# Reading mutations in a minibinder against a Frigidibacter HPt domain

The target was an HPt domain-containing protein from Frigidibacter. HPt domains typically relay phosphoryl groups in bacterial signalling. The binding site was a largely helical surface, with hydrophobic side chains and small alanines and glycines bordered by charged residues.

Target sequence: MIASRLSALRIRFLDVLEGRLTEVELLRDRLDMGDRSEESRVESVRAICFAAHKTLGVAATLGFADLGMLSQRVELAATDYLDRREPPTTARMVVALTDDMLDEMALILARAGR

Starting minibinder, 78 residues: MEEELFYRYYDEEALDLAELFYENGGDFDAVFRAILGNPSYSNEDTYRLAEEEFARLIRFFERHPGLLRRLRARRRRQ

This is the structural model for those sequences.
Amino acid sequence: MIASRLSALRIRFLDVLEGRLTEVELLRDRLDMGDRSEESRVESVRAICFAAHKTLGVAATLGFADLGMLSQRVELAATDYLDRREPPTTARMVVALTDDMLDEMALILARAGR
Amino acid sequence: MEEELFYRYYDEEALDLAELFYENGGDFDAVFRAILGNPSYSNEDTYRLAEEEFARLIRFFERHPGLLRRLRARRRRQ
């Protein structure tokens, strides 16, 4: 009963992940552009932070452990960037971690035939 | 609104996971043991993260009484 419900939830998570991959790729590309305003960079990092949090909140629980860990790293870095914590996190650092998370998303989807 | 706050940090699969918890009488250990039956949890760090994130989700609904019921009702009307 519980195990079959978890399997169904994993399948639904993969559907959500397909859309999230596309969304985060766009945000990551915007962040990586060199001539964007501070406001635009903050907006992109905030959106990436929310996407990473949504991913982390379920991925780790549903058995996508590596994605959970990578999503946590993205959320922490994005939060440090937005909060101006010391030592400073740069937009380049957020982009690099986001690329690691995106690579894992793509790998998961490929394994599932997506 | 609390509904908007939920969807800022979570999606529909999190709602289903929370429903599973409460349908099993709020028995965290029983549900989490079923979760751990997945072989992806091969080391302590991944195991701990899964436990922390599941607990975090449940605490979110504990802090917002009635929200789970309202979100379920909203889904049925779509």

Every structure and binding change described here came from a computational prediction, and none was measured. Each variant carried one mutation and was compared with its parent, the best design up to that point.

## R75M

In silico, the R75M variant's affinity was on par with the parent's. Binder R75, in helix 5, lay near the target's R12, an apparently unfavorable pairing of positive charges. Methionine removed the pairing and only grazed R12, which suggests that the repulsion had cost little.

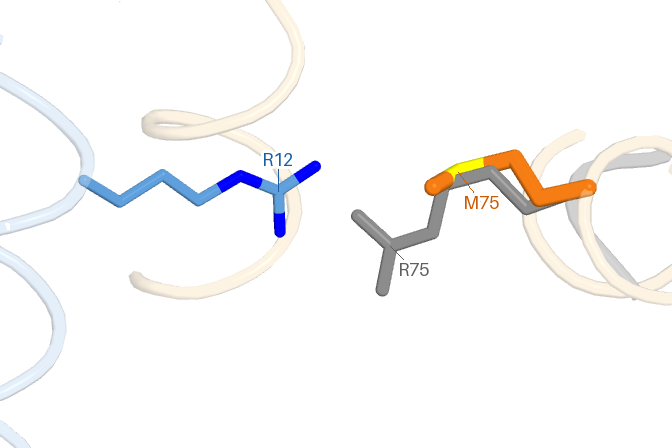
R75M beside target R12, with the old side chain in gray, the new one in orange and target residues in blue. Throughout, dashed lines are the polar contacts of just the one model drawn; some don't hold up in repeat predictions, and the text doesn't count them.

## R75Q

For R75Q, the predicted outcome was no change in affinity. The neutral glutamine made no lasting contact with the target, while binder D11 gained contact with target V16, and binder T46 with target M69. Neither way of removing the charge helped, so R75 stayed.

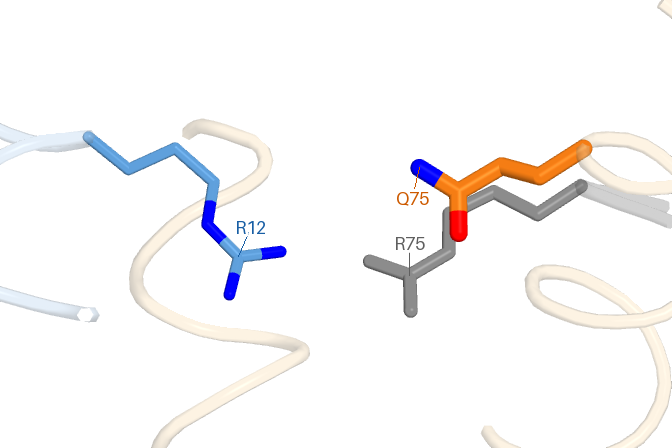
R75Q beside target R12.

## P39V

In this model, P39V appeared to leave the binder better at binding the target. The proline, in the loop after helix 3, had no stable target contact, whereas valine rested against target L62. Binder L17 also reached target V58, and binder N38 reached target A3 and L6. Replacing the rigid proline may have let the region settle onto this hydrophobic surface. The variant became the parent.

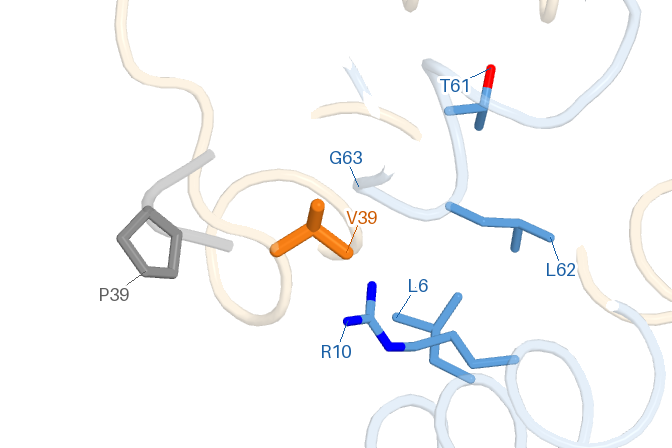
P39V near target L6, R10, T61, L62 and G63, with the old binder laid onto the new pose.

## L49F

After L49F, the binder was expected to bind as before. The leucine in helix 4 lay against target L56, A60, G68 and M69. Phenylalanine traded L56 for Q72 and kept the others, so this shallow patch seemed to accept a ring without rewarding it. Leucine was retained.

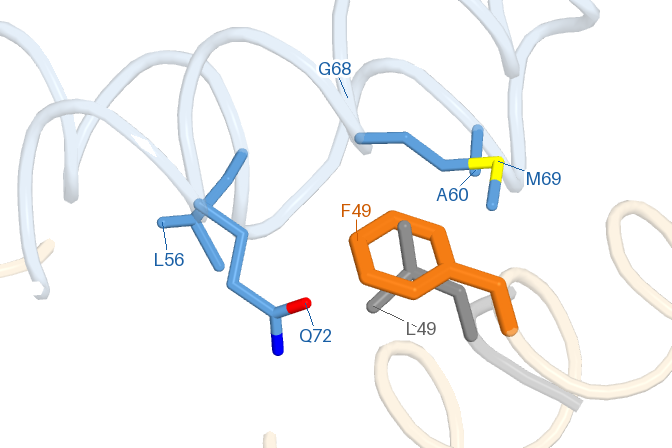
L49F among target L56, A60, G68, M69 and Q72.

## A50N

The A50N variant was predicted to bind far more loosely than the parent. Binder A50, in helix 4, sat against target A60 and made a backbone hydrogen bond to target T61. With asparagine, the model could not place the binder reliably. So close an approach probably left no room for a larger, polar side chain.

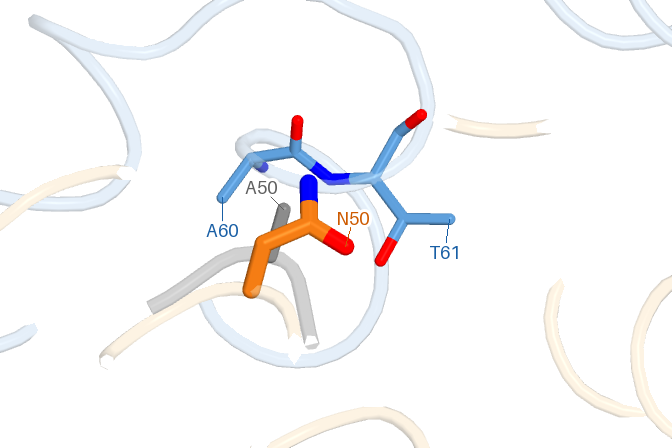
A50N beside target A60 and T61.

## E53Q

E53Q lowered predicted affinity sharply. Binder E53, also in helix 4, lay along target L56 and G57. Glutamine made no lasting contact, and the binder adopted a different pose. Because the two side chains are nearly the same shape, the carboxylate may have mattered, although no salt bridge to the target was seen.

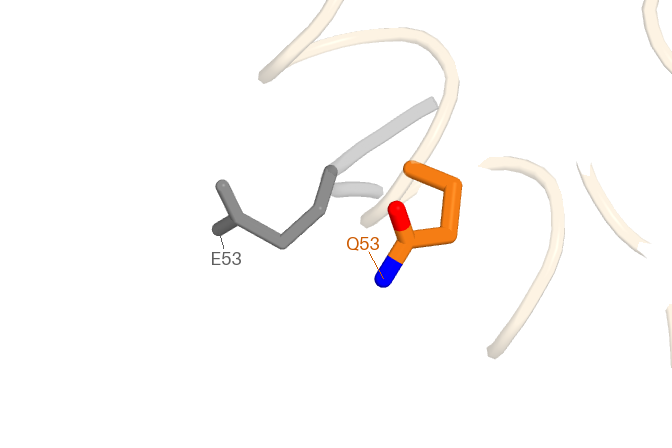
E53Q, with the old binder laid onto the new pose and no target residue close enough to draw.

## I35V

In silico, affinity declined with I35V. Valine, in helix 3, still touched target L6 and T61, as isoleucine had. However, binder N38 lost target A3 and L6, and binder V39 lost target L62. Removing one carbon may have weakened the support for these neighbors.

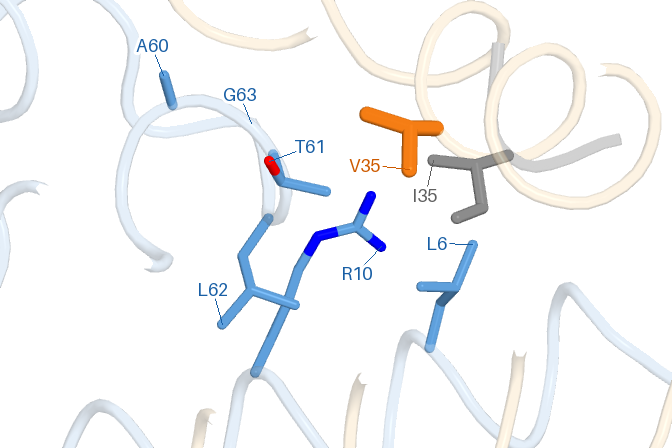
I35V near target L6, R10, A60, T61, L62 and G63.

## Y9M

The prediction for Y9M was unchanged affinity. Binder Y9, in helix 1, leaned on target F50 and H53. Methionine gave up F50, kept H53 and added a backbone hydrogen bond to it. An aromatic ring seemed dispensable here, but with nothing gained, tyrosine stayed.

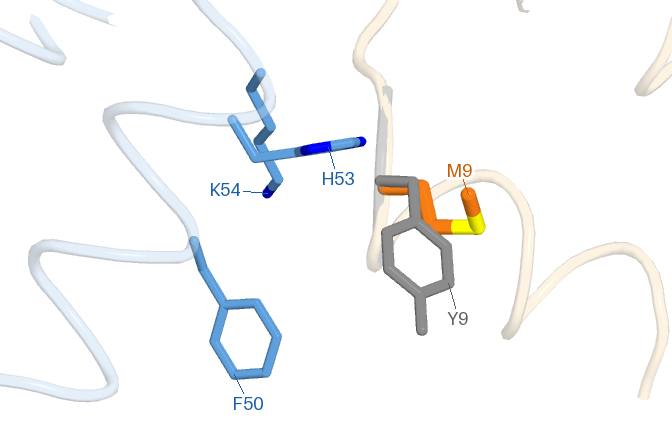
Y9M near target F50, H53 and K54.

## A14L

In this model, A14L left the binder much worse at binding. The alanine in helix 2 only brushed target V58, and leucine pressed against it. New contacts appeared elsewhere, but binder R8 lost target F50, and binder E13 lost target V58 and its salt bridge to target R20. The added bulk probably displaced surrounding residues.

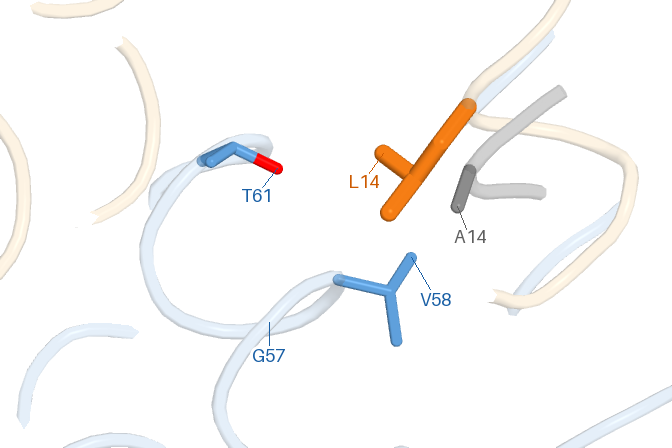
A14L near target G57, V58 and T61.

## I35M

After I35M, the binder was predicted to bind about as tightly as the parent, so isoleucine stayed. Methionine kept target L6 but not T61. Target L62 swapped partners from binder V39 to binder L17, and binder Y41 lost its hydrogen bond to the target's T61 backbone. Unlike valine, methionine preserved the contacts of binder N38, perhaps because it supplied enough hydrophobic bulk.

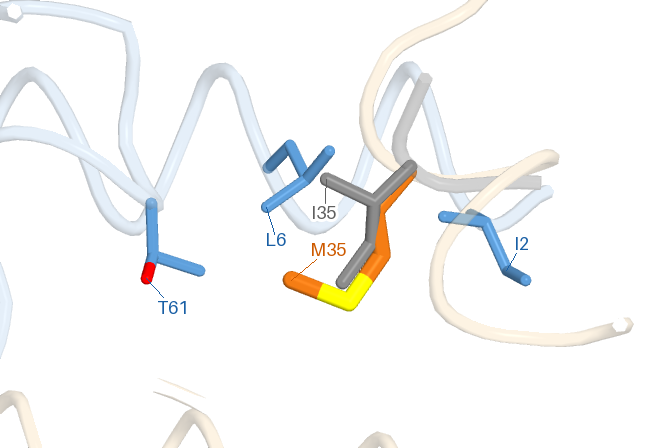
I35M near target I2, L6 and T61.

## E53V

The E53V variant was computed to be a far looser binder. Glutamate's contacts with target L56 and G57 vanished, valine made no stable replacements, and the pose changed. A polar and a hydrophobic substitute had now fared alike, consistent with a need for the negative charge, though the contacts did not show why.

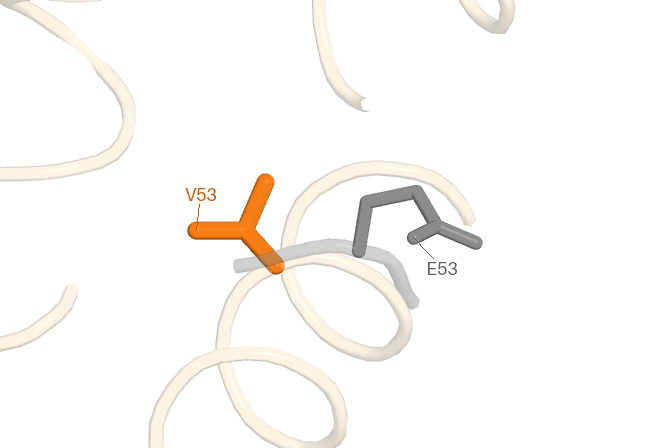
E53V, with the old binder laid onto the new pose and no target residue near enough to show.

## Y10N

Y10N caused a steep drop in predicted affinity. Binder Y10, in the loop between helices 1 and 2, only skimmed target K54 and G57, yet asparagine left the model without a dependable complex. Such light contacts did not explain the loss. The ring may have helped to shape the binder itself.

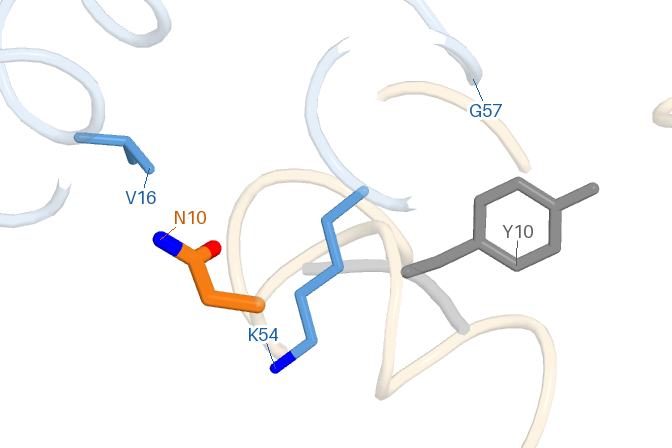
Y10N laid onto the parent's pose, near target V16, K54 and G57.

## L49W

In silico, the L49W variant's affinity fell below the parent's. Tryptophan kept target G68 and M69 and reached Q72, but lost L56 and A60. Binder E53 shifted its contacts, binder Y41 lost its hydrogen bond to target A60, and the salt bridge from binder E13 to target R20 broke. The patch that tolerated phenylalanine was probably too cramped for the larger ring system.

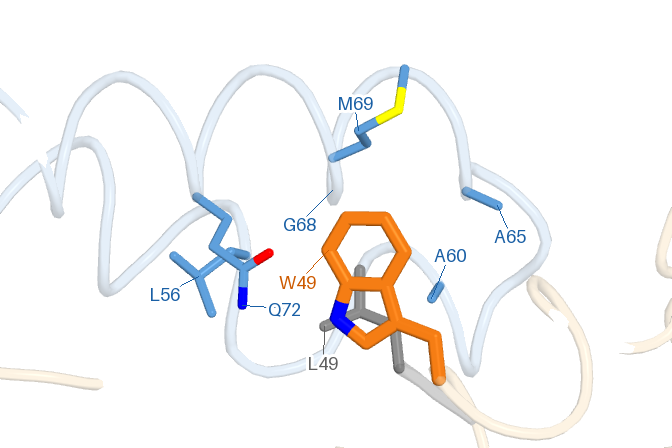
L49W among target L56, A60, A65, G68, M69 and Q72.

## Y41Q

For Y41Q, the expected outcome was no change in affinity. Binder Y41, in the loop before helix 4, hydrogen-bonded to the backbone of target A60 and T61. Glutamine held no lasting contact, and binder I35 also lost target T61. These interactions apparently contributed less than their appearance suggested, but without a gain the parent was kept.

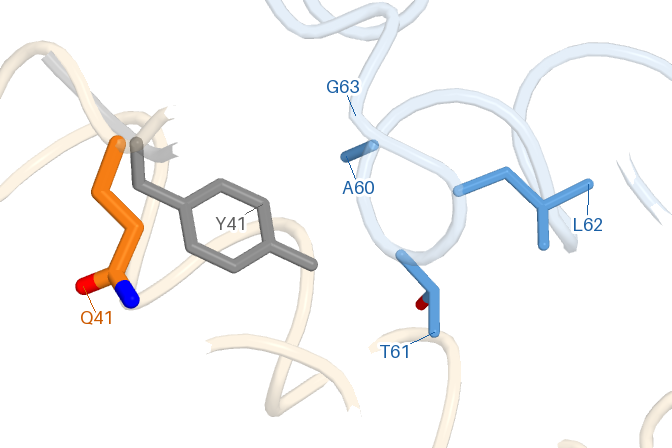
Y41Q near target A60, T61, L62 and G63.

## Y10V

In this model, Y10V left the binder far worse at binding. Tyrosine's glancing contact with target K54 and G57 gave way to a complex that could not be reliably modelled. Hydrophobic valine served no better than polar asparagine, pointing to a need for tyrosine's size or ring.

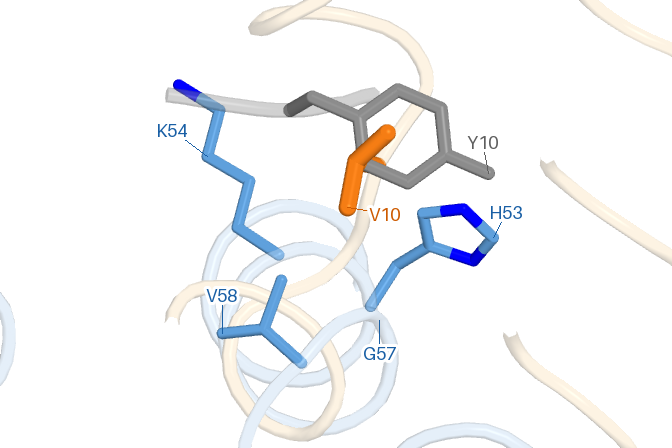
Y10V laid onto the parent's pose, near target H53, K54, G57 and V58.

## T46E

After T46E, the binder was predicted to bind more tightly. Glutamate, in helix 4, kept threonine's contact with target A65 and came near the similarly charged target D66, so the contacts did not explain the gain. Glutamate favors helices more than threonine does and may have steadied this one. The new parent carried P39V+T46E.

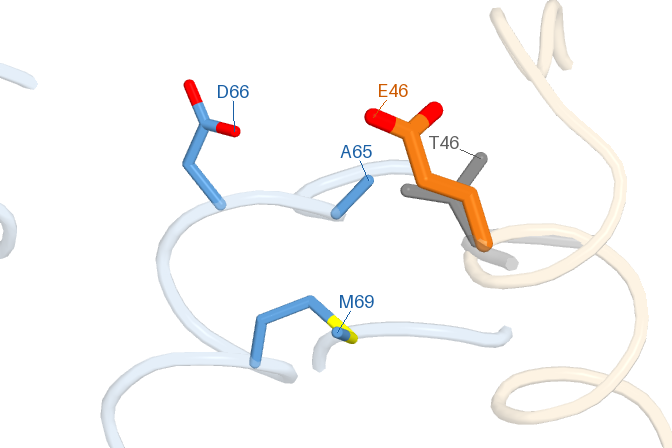
T46E near target A65, D66 and M69.

## N38V

The N38V variant was computed to be a tighter binder than its parent and replaced it. At the end of helix 3, asparagine touched target A3 and L6 and made a backbone hydrogen bond to target R10. Valine kept A3 and L6 without that bond, while binder Y9 lost target F50 and binder I35 lost target T61. A nonpolar side chain probably suited this hydrophobic spot well enough to outweigh those losses.

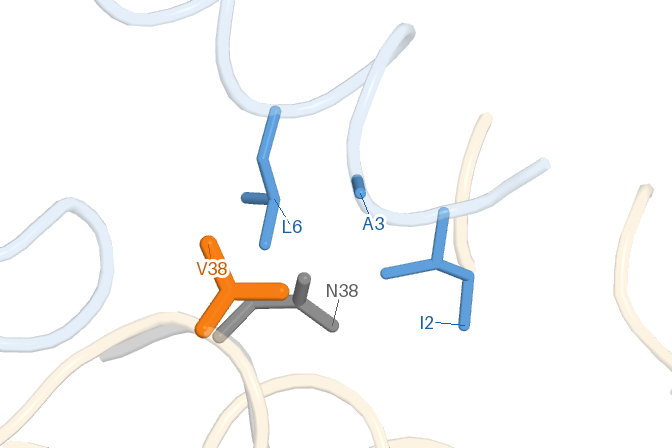
N38V near target I2, A3 and L6.

## E12M

E12M greatly reduced predicted affinity. Binder E12, early in helix 2, had only marginal contact with target R12, and with methionine no trustworthy binding arrangement emerged. The contacts offered little explanation, but the negative charge may have attracted the arginine or stabilized the start of the binder's helix.

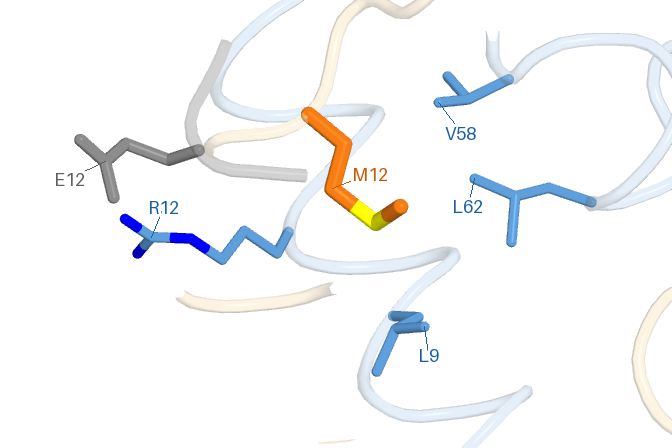
E12M laid onto the parent's pose, near target L9, R12, V58 and L62.

## E23I

In silico, affinity declined steeply with E23I. Binder E23, in helix 2, formed a salt bridge with target R5, which isoleucine merely brushed. Binder E13 also lost its bridge to target R20, binder L17 lost target V58, and binder E53 lost target G57. The original charge pair may have helped to align the wider interface.

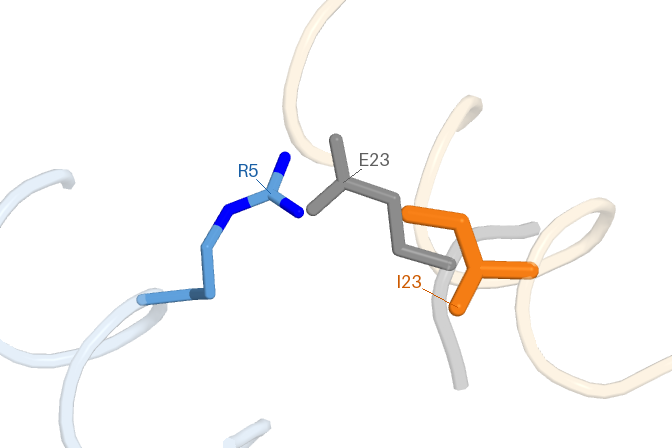
E23I beside target R5.

## The final design

The best design carried N38V+P39V+T46E. It was predicted to bind far better than the starting minibinder, with a confidently modelled interface.

Final sequence: MEEELFYRYYDEEALDLAELFYENGGDFDAVFRAILGVVSYSNEDEYRLAEEEFARLIRFFERHPGLLRRLRARRRRQ

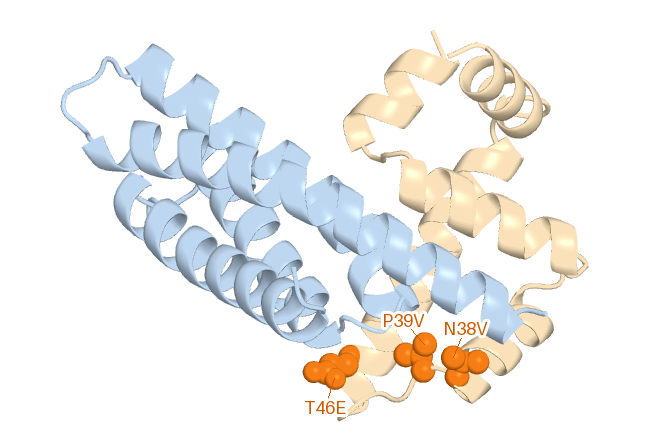
The final complex, with the target in pale blue, the binder in pale orange and the side chains that differ from the start as orange spheres.

## What the target wants from a binder

The predictions favored hydrophobic cover for the target's I2, A3, L6, L9 and V58, supplied by binder L17, L20, A34, I35 and V38. Valine also improved on proline at binder position 39, which ended up against target G63. Position 35 accepted isoleucine or methionine, and position 49 leucine or phenylalanine against the patch around target A60 and M69.

Around this core, the modelled interface paired acidic residues with arginines: binder E23 with target R5, binder D16 with target R12, and binder D11 and E13 with target R20. Of these, only E23 was tested directly. The predictions also favored binder Y10 and glutamates at positions 12, 46 and 53, for reasons their contacts did not reveal. Binder positions 9, 41 and 75 tolerated the substitutions tried.

The predictions argued against enlarging binder A14 or A50, shrinking I35, placing tryptophan at position 49, replacing Y10 with a small residue, or removing the charge from E12, E23 or E53.